Scientist: How does the starting nanobody sit on its target, an HTH marR-type domain-containing protein from Pseudomonadota?

Target: MHGDDSNGIDYSMLQSRLGYKLRRAQMVYFDVFFEACAQEGITPGLFSILAIIYHNPGLTQTAVSVALDVDRSAMVAAIDKLEGMEVVERRKSKNDRRSYALYLTEQGKAFTERLNRKVVAGEEAFTTFMKDGEKEWLLDLLDRIIRARRDG

Starting nanobody: QVQLQESGGGLVQAGGSLRLSCTTSGRTSSIYILVWFRQAPGEEREFVGAIHRRSGRAYYADSVKGRFTISRDNAKNTFYLQMNSLKTEDTAVYYCAAITLEDLSILSTEEYWGQGTQVTVSS

Predicted starting complex, target first:
């Protein structure tokens, strides 16, 4: 296993800690995610918004803000940019006339799907060391960690 | 915020070489990855390659692999695109773009673009 101990530093106290490993793994995953997004000239933040709308058409801007824990003014700016790229459109919400429901355009659906394929391909190329079933098991463990601290 | 300025473009014979520079200023430590794109008239923008600012690891489109090299000099806040064995199809406006990251949140990412520099490869 290649890791941080290749520099001769003793990481013994840290290396069995979940938080340390998660932080280090996150940094590596960011490289993969950024590379996929960079190829398409879009930021990971904007892609994340597209991904939420893709599976949840008709959400209000507020609902997307809450889902991604992004403040309202930052979300407005992001949606303006995506609308200018012609990948997202706003429609008046039927349930709240002062808010907008968000949809991907046909162009936006195609763009999101293409970008997702690059993200998936990058992750798959990076994780070829995993044995059958290990990815799914890891995802389940991460989900359980996330749920353990989510109070309603 | 980050500002980007390309330089080094020009006219070159096929088979020749050019080196482009992308000089960055502002909050340059926030740059996570620097990307080179190119665009010929009437065509869609094409990814050329990218380099991670801190590690220096670089990644290239298949069409330029082996001919183009991206490097950086963090002390000068400058990134380079060395273009060798140039072909007429490499003729385009070349842009650098930076994707920044603050606070390790992918939602804090922003993109910045230079104005571009023309590269013309004559046969």
């Amino acid at each position: 296993m290649h890791g941080d101990d290749s520099n001769g530093i003793d990481y013994s106290m840290l290396q069995s800690r979940l938080g340390y490993k998660l932080r280090r793994a996150q940094m590596v995953y960011f490289d993969v995610f950024f590379e996929a997004c960079a190829q398409e000239g879009i930021t990971p933040g904007l892609f994340s918004i597209l991904a939420i709308i893709y599976h949840n058409p008709g959400l209000t801007q507020t609902a997307v803000s809450v889902a991604l824990d992004v403040d309202r003014s930052a979300m407005v700016a992001a949606i303006d940019k995506l609308e200018g790229m012609e990948v997202v459109e706003r429609r008046k919400s039927k349930n709240d006339r002062r808010s907008y429901a968000l949809y991907l355009t046909e162009q936006g659906k195609a763009f999101t799907e293409r970008l997702n394929r690059k993200v998936v391909a990058g992750e798959e190329a990076f994780t070829t060391f995993m044995k059958d079933g290990e990815k799914e098991w890891l995802l389940d463990l991460l989900d359980r960690i996330i749920r353990a601290r989510r109070d309603g | 915020q980050v500002q980007l300025q390309e330089s080094g473009g020009g006219l070159v014979q096929a088979g020749g070489s050019l080196r482009l520079s992308c000089t960055t200023s502002g909050r340059t430590s926030s740059i996570y990855i620097l990307v080179w794109f190119r665009q010929a008239p009437g065509e869609e923008r094409e990814f050329v390659g990218a380099i991670h600012r801190r590690s220096g690891r670089a990644y290239y489109a298949d069409s330029v692999k082996g001919r183009f090299t991206i490097s950086r000099d963090n002390a000068k806040n400058t990134f380079y695109l060395q273009m060798n064995s140039l072909k007429t199809e490499d003729t385009a406006v070349y842009y650098c773009a930076a994707i920044t990251l603050e606070d390790l949140s992918i939602l804090s990412t922003e993109e910045y673009w230079g104005q571009g520099t023309q590269v013309t490869v004559s046969s």

Colleague: With each chain numbered sequentially, CDR1 and CDR2 meet the target helix bearing Phe30, Asp31, Phe34 and Glu35. CDR3 also covers those phenylalanines and runs along the target's Thr43 to Gly45. All structures and outcomes here are computed, with no experiment to confirm them.

Scientist: Binder Tyr59, in CDR2, rests against target Gln39. Would Y59Q make the binder better?

Colleague: Probably not; it looks worse. This candidate has no reliable predicted placement, so I can only suspect that it misses the ring's broad surface. The start remains our template, the best so far.

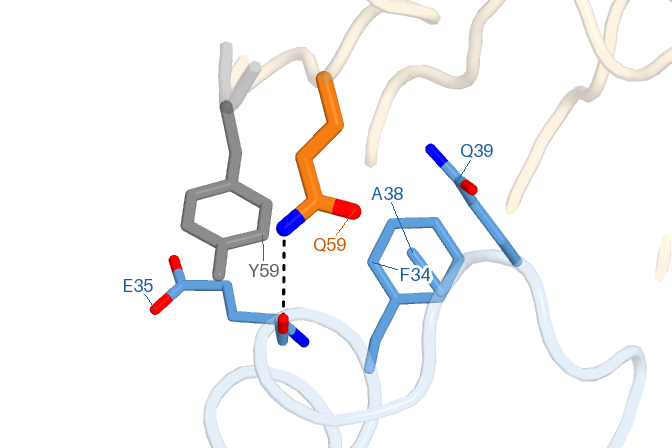
Y59Q near target Glu35, Ala38 and Gln39, with the old side chain gray, the new orange and target residues blue. The close-ups each come from a single predicted structure, whose polar contacts are dashed; the description keeps to bonds found in a majority of the models.

Scientist: In CDR3, Thr109 touches target Phe34 and Pro44 and hydrogen-bonds to Gly45's backbone, while Glu110 grazes target Thr43. Is binding gained or reduced with T109H plus E110S?

Colleague: Reduced, the prediction says. The placement is again uncertain, and neither change can be blamed alone.

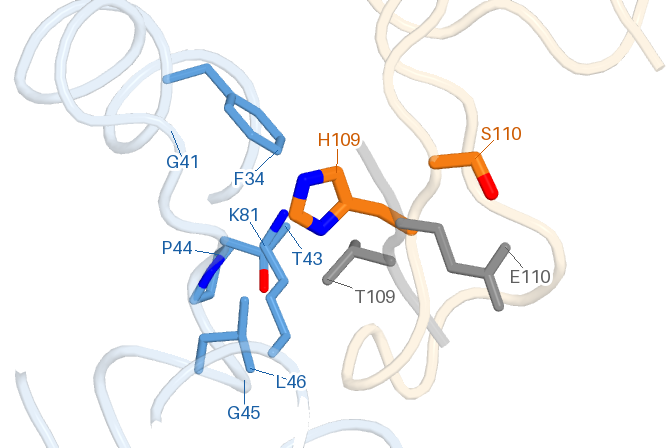
T109H and E110S near target Phe34, Thr43, Pro44 and Gly45.

Scientist: Back to binder Tyr59, against target Gln39. Give a verdict on Y59F: tighter, looser, or same binding?

Colleague: Predicted tighter. Phe59 lies against both Glu35 and Gln39 of the target. A ring without the hydroxyl may better suit the carbon stems of those polar side chains. Y59F enters the template.

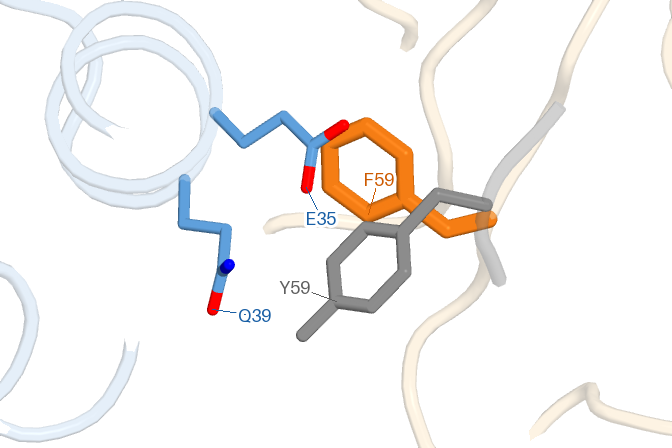
Y59F beside target Glu35 and Gln39.

Scientist: CDR3's Glu111 contacts target Thr43. Would E111I improve the binder?

Colleague: Probably, yes. Isoleucine keeps that contact and adds target Gly41. A branched hydrocarbon plausibly sits on this loop more easily than a charge that needs water. We keep E111I.

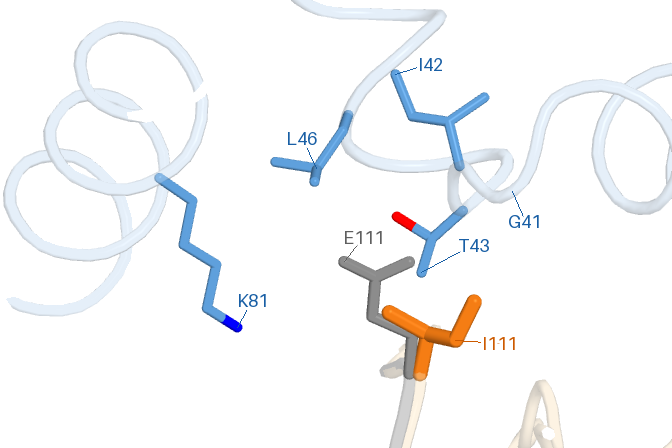
E111I beside target Gly41, Ile42 and Thr43.

Scientist: Binder Thr109 now touches target Phe34, Thr43 and Pro44, still bonding to Gly45. Is binding gained or reduced with T109L?

Colleague: Sharply reduced, as modelled. Leucine moves onto target Gly45, Val70 and Ala74, and binder Ser108 takes over Ile106's backbone bond to that glycine. Binder Tyr32 also loses its bond to target Asp31's backbone. A larger side chain lacking the hydroxyl seems to push CDR3 out of register.

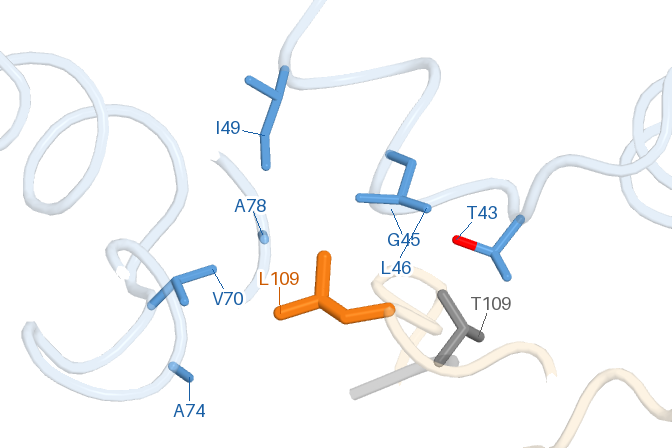
T109L near target Gly45, Val70 and Ala74, with the old binder laid onto the new pose.

Scientist: CDR3's Ile106 meets target Phe30, Phe33 and Pro44, besides that backbone bond to Gly45. Your verdict on I106V?

Colleague: About the same predicted binding. Valine preserves those contacts, though binder Tyr32 loses its bond to target Asp31's backbone. The extra carbon appears dispensable, but the template keeps isoleucine.

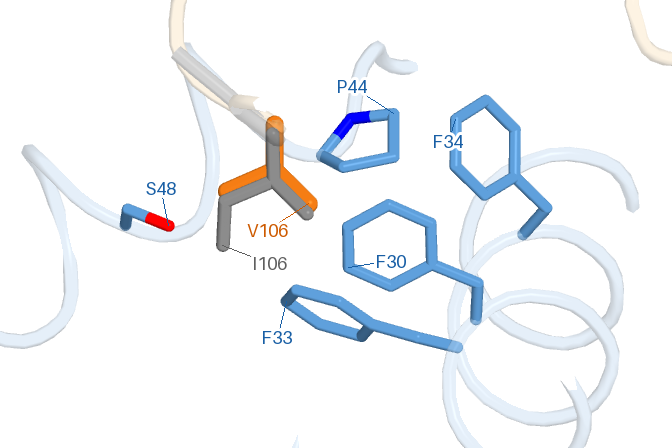
I106V beside target Phe30, Phe33 and Pro44.

Scientist: CDR1's Ile33 sits against target Phe34, Glu35 and Ala38. Would I33A make the binder better?

Colleague: Probably not; it looks far worse. Alanine reaches only Phe34, and binder His52 and Phe59 shift toward that ring, losing their packing on target Glu35 and Gln39 respectively. Isoleucine's bulk likely supports its neighbours too.

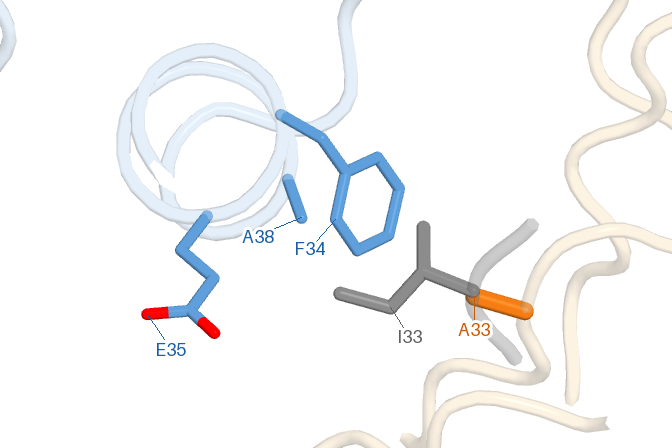
I33A beside target Phe34, Glu35 and Ala38.

Scientist: CDR1's Val35 touches target Ala38. Is binding gained or reduced with V35G?

Colleague: Predicted to be reduced. Glycine makes no lasting contact, although binder Phe47 now reaches Ala38. Removing the side chain may leave a hollow or loosen the backbone.

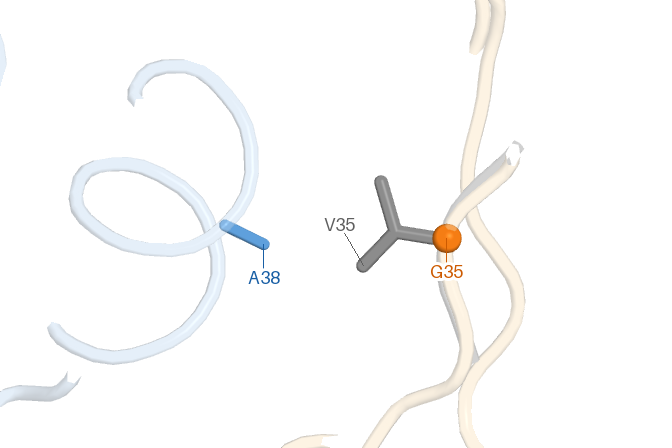
V35G beside target Ala38.

Scientist: Take binder Ile33 again, on target Phe34, Glu35 and Ala38. With I33H, tighter, looser, or the same?

Colleague: Much looser, by the prediction. Histidine misses Ala38, and binder His52 loses target Asp31 and Glu35, hydrogen bond included. Bulk alone seems insufficient; a flat, polar ring probably fits poorly here.

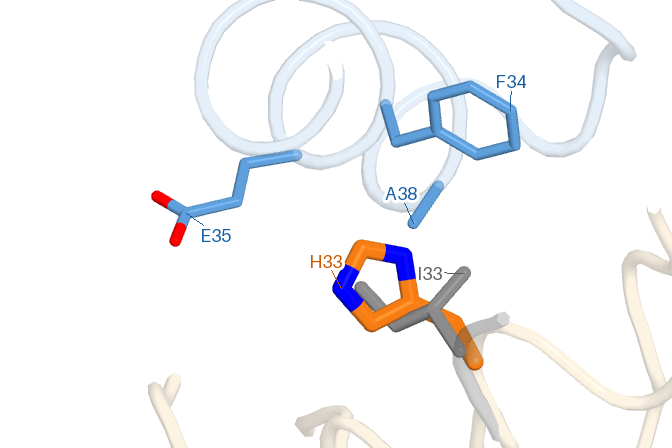
I33H beside target Phe34, Glu35 and Ala38.

Scientist: CDR3's Leu104 only skims target Arg23, Gln26 and Phe30. Would L104Y help?

Colleague: Probably not; it looks unchanged. Tyrosine settles against target Met27 and Phe30, and the contacts don't explain why that brings nothing. Leucine stays.

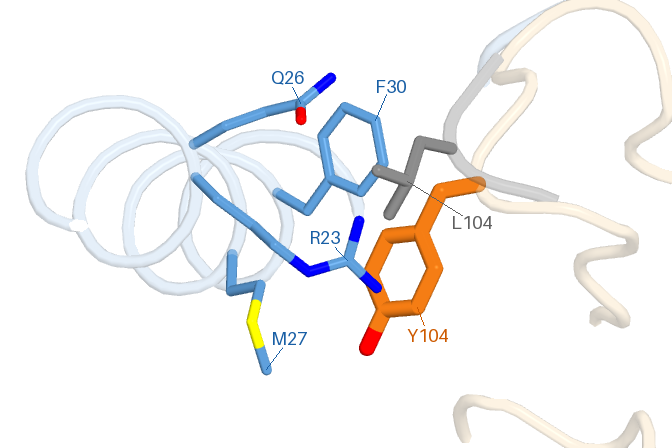
L104Y near target Arg23, Gln26, Met27 and Phe30.

Scientist: CDR3's Leu107 leans on target Leu68 and Val70. Is binding gained or reduced with L107H?

Colleague: Neither; it's predicted to be about level. Histidine keeps both partners and hydrogen-bonds to Leu68's backbone, while binder Leu104's backbone bonds to target Gln26. These bonds may only repay the cost of shedding water. The template stands.

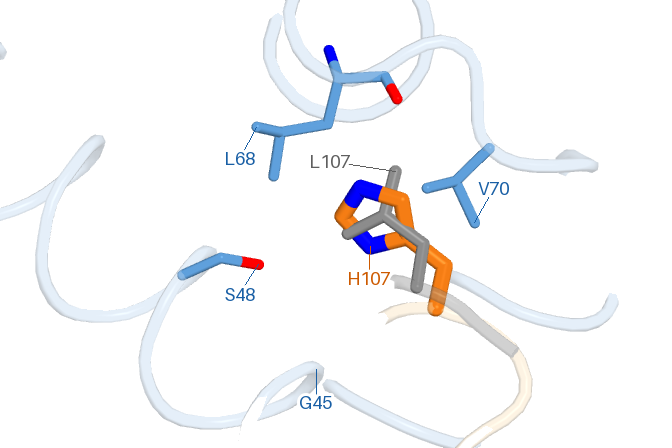
L107H beside target Leu68 and Val70.

Scientist: Binder Phe59 covers target Glu35 and Gln39, and binder Glu110 now forms a salt bridge with target Lys81. Your verdict on F59Y with E110F?

Colleague: Looser, as computed. Tyr59 keeps its partners and bonds to Glu35's backbone, while Phe110 loses the bridge and merely brushes target Thr43. Tyrosine already trails phenylalanine in the single comparison, so the bridge's share is unclear.

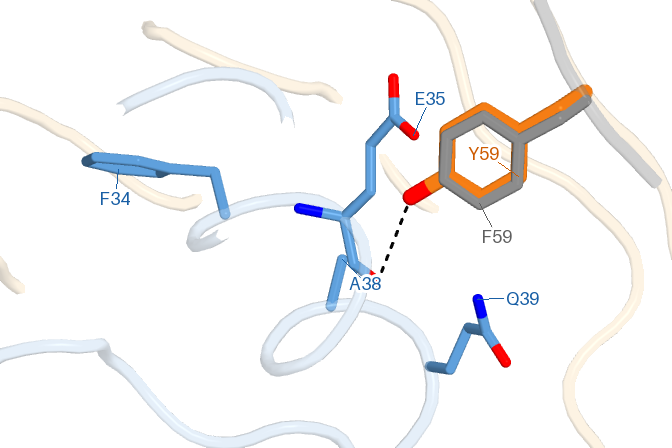
F59Y beside target Glu35 and Gln39.

Scientist: CDR1's Tyr32 lies on target Phe30, Asp31 and Phe34, bonding to Asp31's side chain and the backbones of Met27 and Asp31. Binder Phe59 still covers target Glu35 and Gln39. Would Y32I with F59H be better?

Colleague: Probably not; this candidate looks far worse. Ile32 retains only target Phe34, and His59 bonds to target Glu35 but leaves Gln39. Losing tyrosine's ring and hydroxyl could be costly, though either change may contribute.

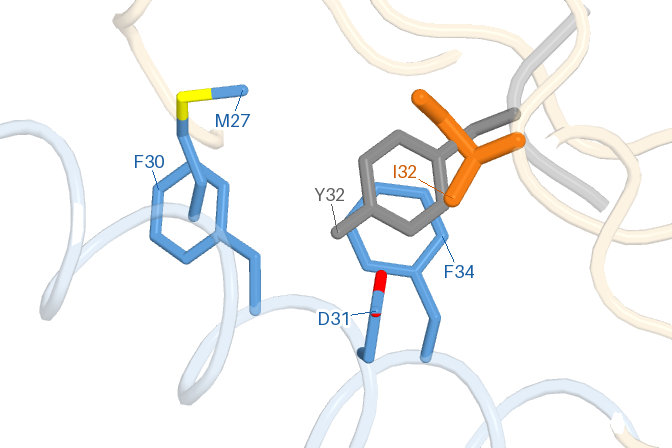
Y32I near target Met27, Phe30, Asp31 and Phe34.

Scientist: CDR3's Ser105 and Ser108 have no consistent target contact. Is binding gained or reduced with S105N plus S108K?

Colleague: Gained, in the prediction, so both join the template. Neither new residue holds the target steadily, and binder Ile106 loses target Pro44. The contacts leave this gain unexplained.

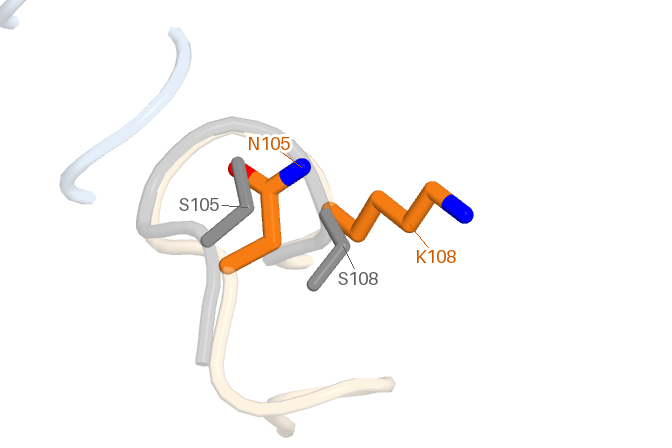
S105N and S108K, with no target residue close enough to draw.

Scientist: Binder Tyr32 still contacts target Phe30, Asp31 and Phe34, and binder Thr109 contacts target Phe34, Pro44 and Gly45. With Y32V and T109S, tighter, looser, or the same?

Colleague: Expected to be looser. Val32 keeps only target Phe34, and Ser109 only the bond to target Gly45, although binder Ile106 regains Pro44. Lost packing at either position, or tyrosine's lost bonds to Asp31, could be responsible.

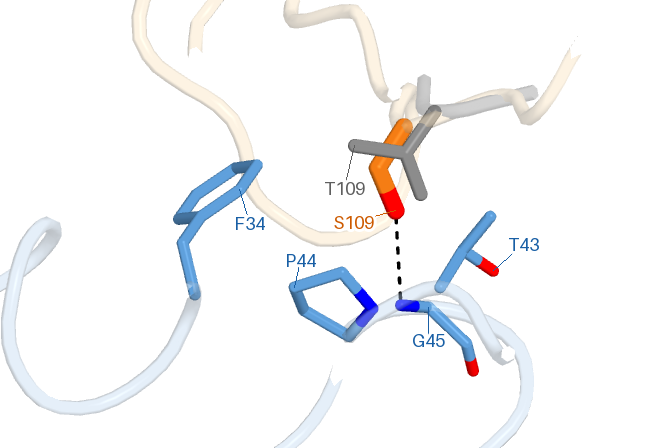
T109S near target Phe34, Pro44 and Gly45.

Scientist: Binder Val35 meets target Ala38, and binder Ile111 meets target Gly41 and Thr43. Would V35L with I111L make a better candidate?

Colleague: Probably not; it looks worse. Leu35 keeps Ala38, but Leu111 only skims the target loop. Binder Ile33 also loses target Glu35, and binder Arg57 its salt bridge to target Asp31. Both changes stay hydrophobic, which suggests shape matters at one site or both.

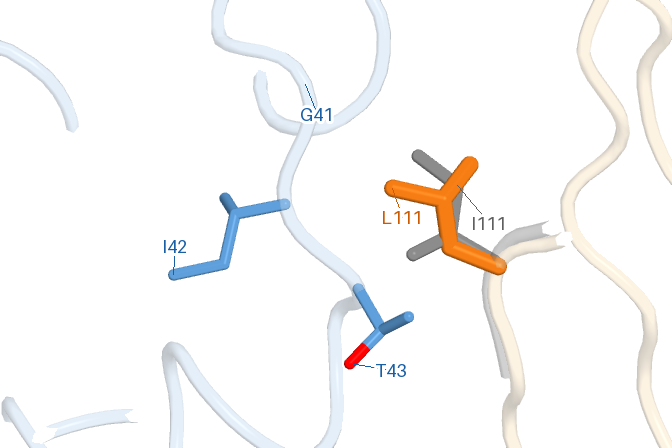
I111L beside target Gly41, Ile42 and Thr43.

Scientist: Binder Glu110 pairs with target Lys81, next to binder Ile111 on target Gly41 and Thr43. Is binding gained or reduced with E110N plus I111T?

Colleague: Greatly reduced, as modelled. Both new residues make only glancing contact around target Thr43. The Lys81 bridge disappears, as does binder Arg57's bridge to target Asp31. Lost charge and lost hydrophobic packing may both count.

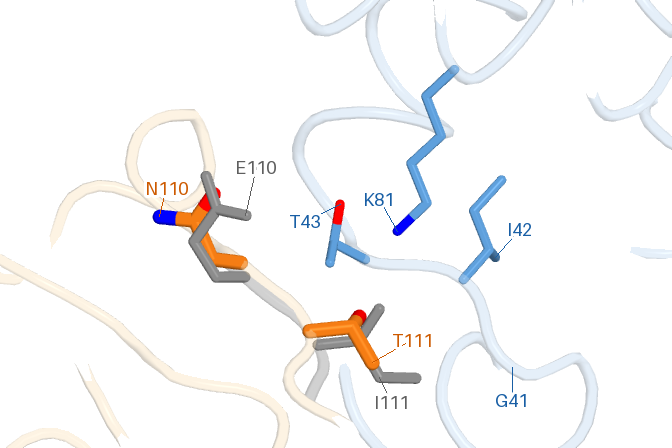
I111T and E110N near target Gly41, Thr43 and Lys81.

Scientist: Which design comes out best overall?

Colleague: The one carrying Y59F, S105N, S108K and E111I. It is predicted to bind far better than the start, with a confidently modelled interface.

Final nanobody: QVQLQESGGGLVQAGGSLRLSCTTSGRTSSIYILVWFRQAPGEEREFVGAIHRRSGRAFYADSVKGRFTISRDNAKNTFYLQMNSLKTEDTAVYYCAAITLEDLNILKTEIYWGQGTQVTVSS

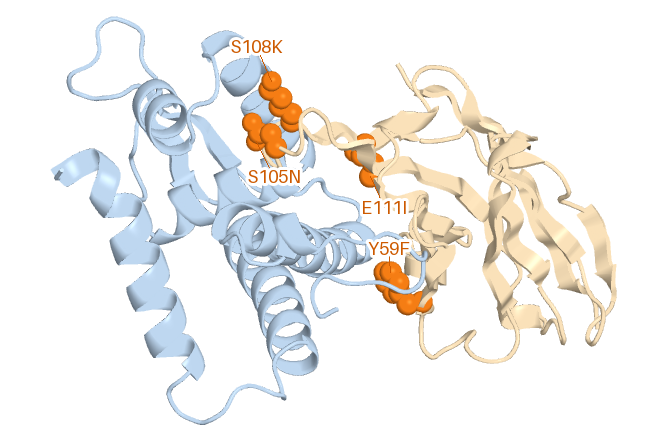
The final complex, target pale blue and binder pale orange, with side chains that differ from the start as orange spheres.

Scientist: So what does this target want from a binder?

Colleague: The predictions favor close packing along the target helix from Phe30 to Gln39. On the binder, that means tyrosine's ring and hydroxyl at 32, branched hydrocarbons at 33 and 35, and phenylalanine at 59, with His52 and Arg57 meeting the target's acidic Asp31 and Glu35.

In CDR3, they favor isoleucine or valine at 106 and compact Thr109, both bonding to target Gly45, then Glu110 facing target Lys81 and Ile111 on the target loop. Binder Asn105 and Lys108 help when introduced together, while 104 and 107 tolerate the rings tried.

They argue against shrinking binder positions 33 or 35, putting histidine at 33, enlarging 109, or swapping both 110 and 111 for neutral polar residues. An added contact or hydrogen bond does not by itself promise better predicted binding.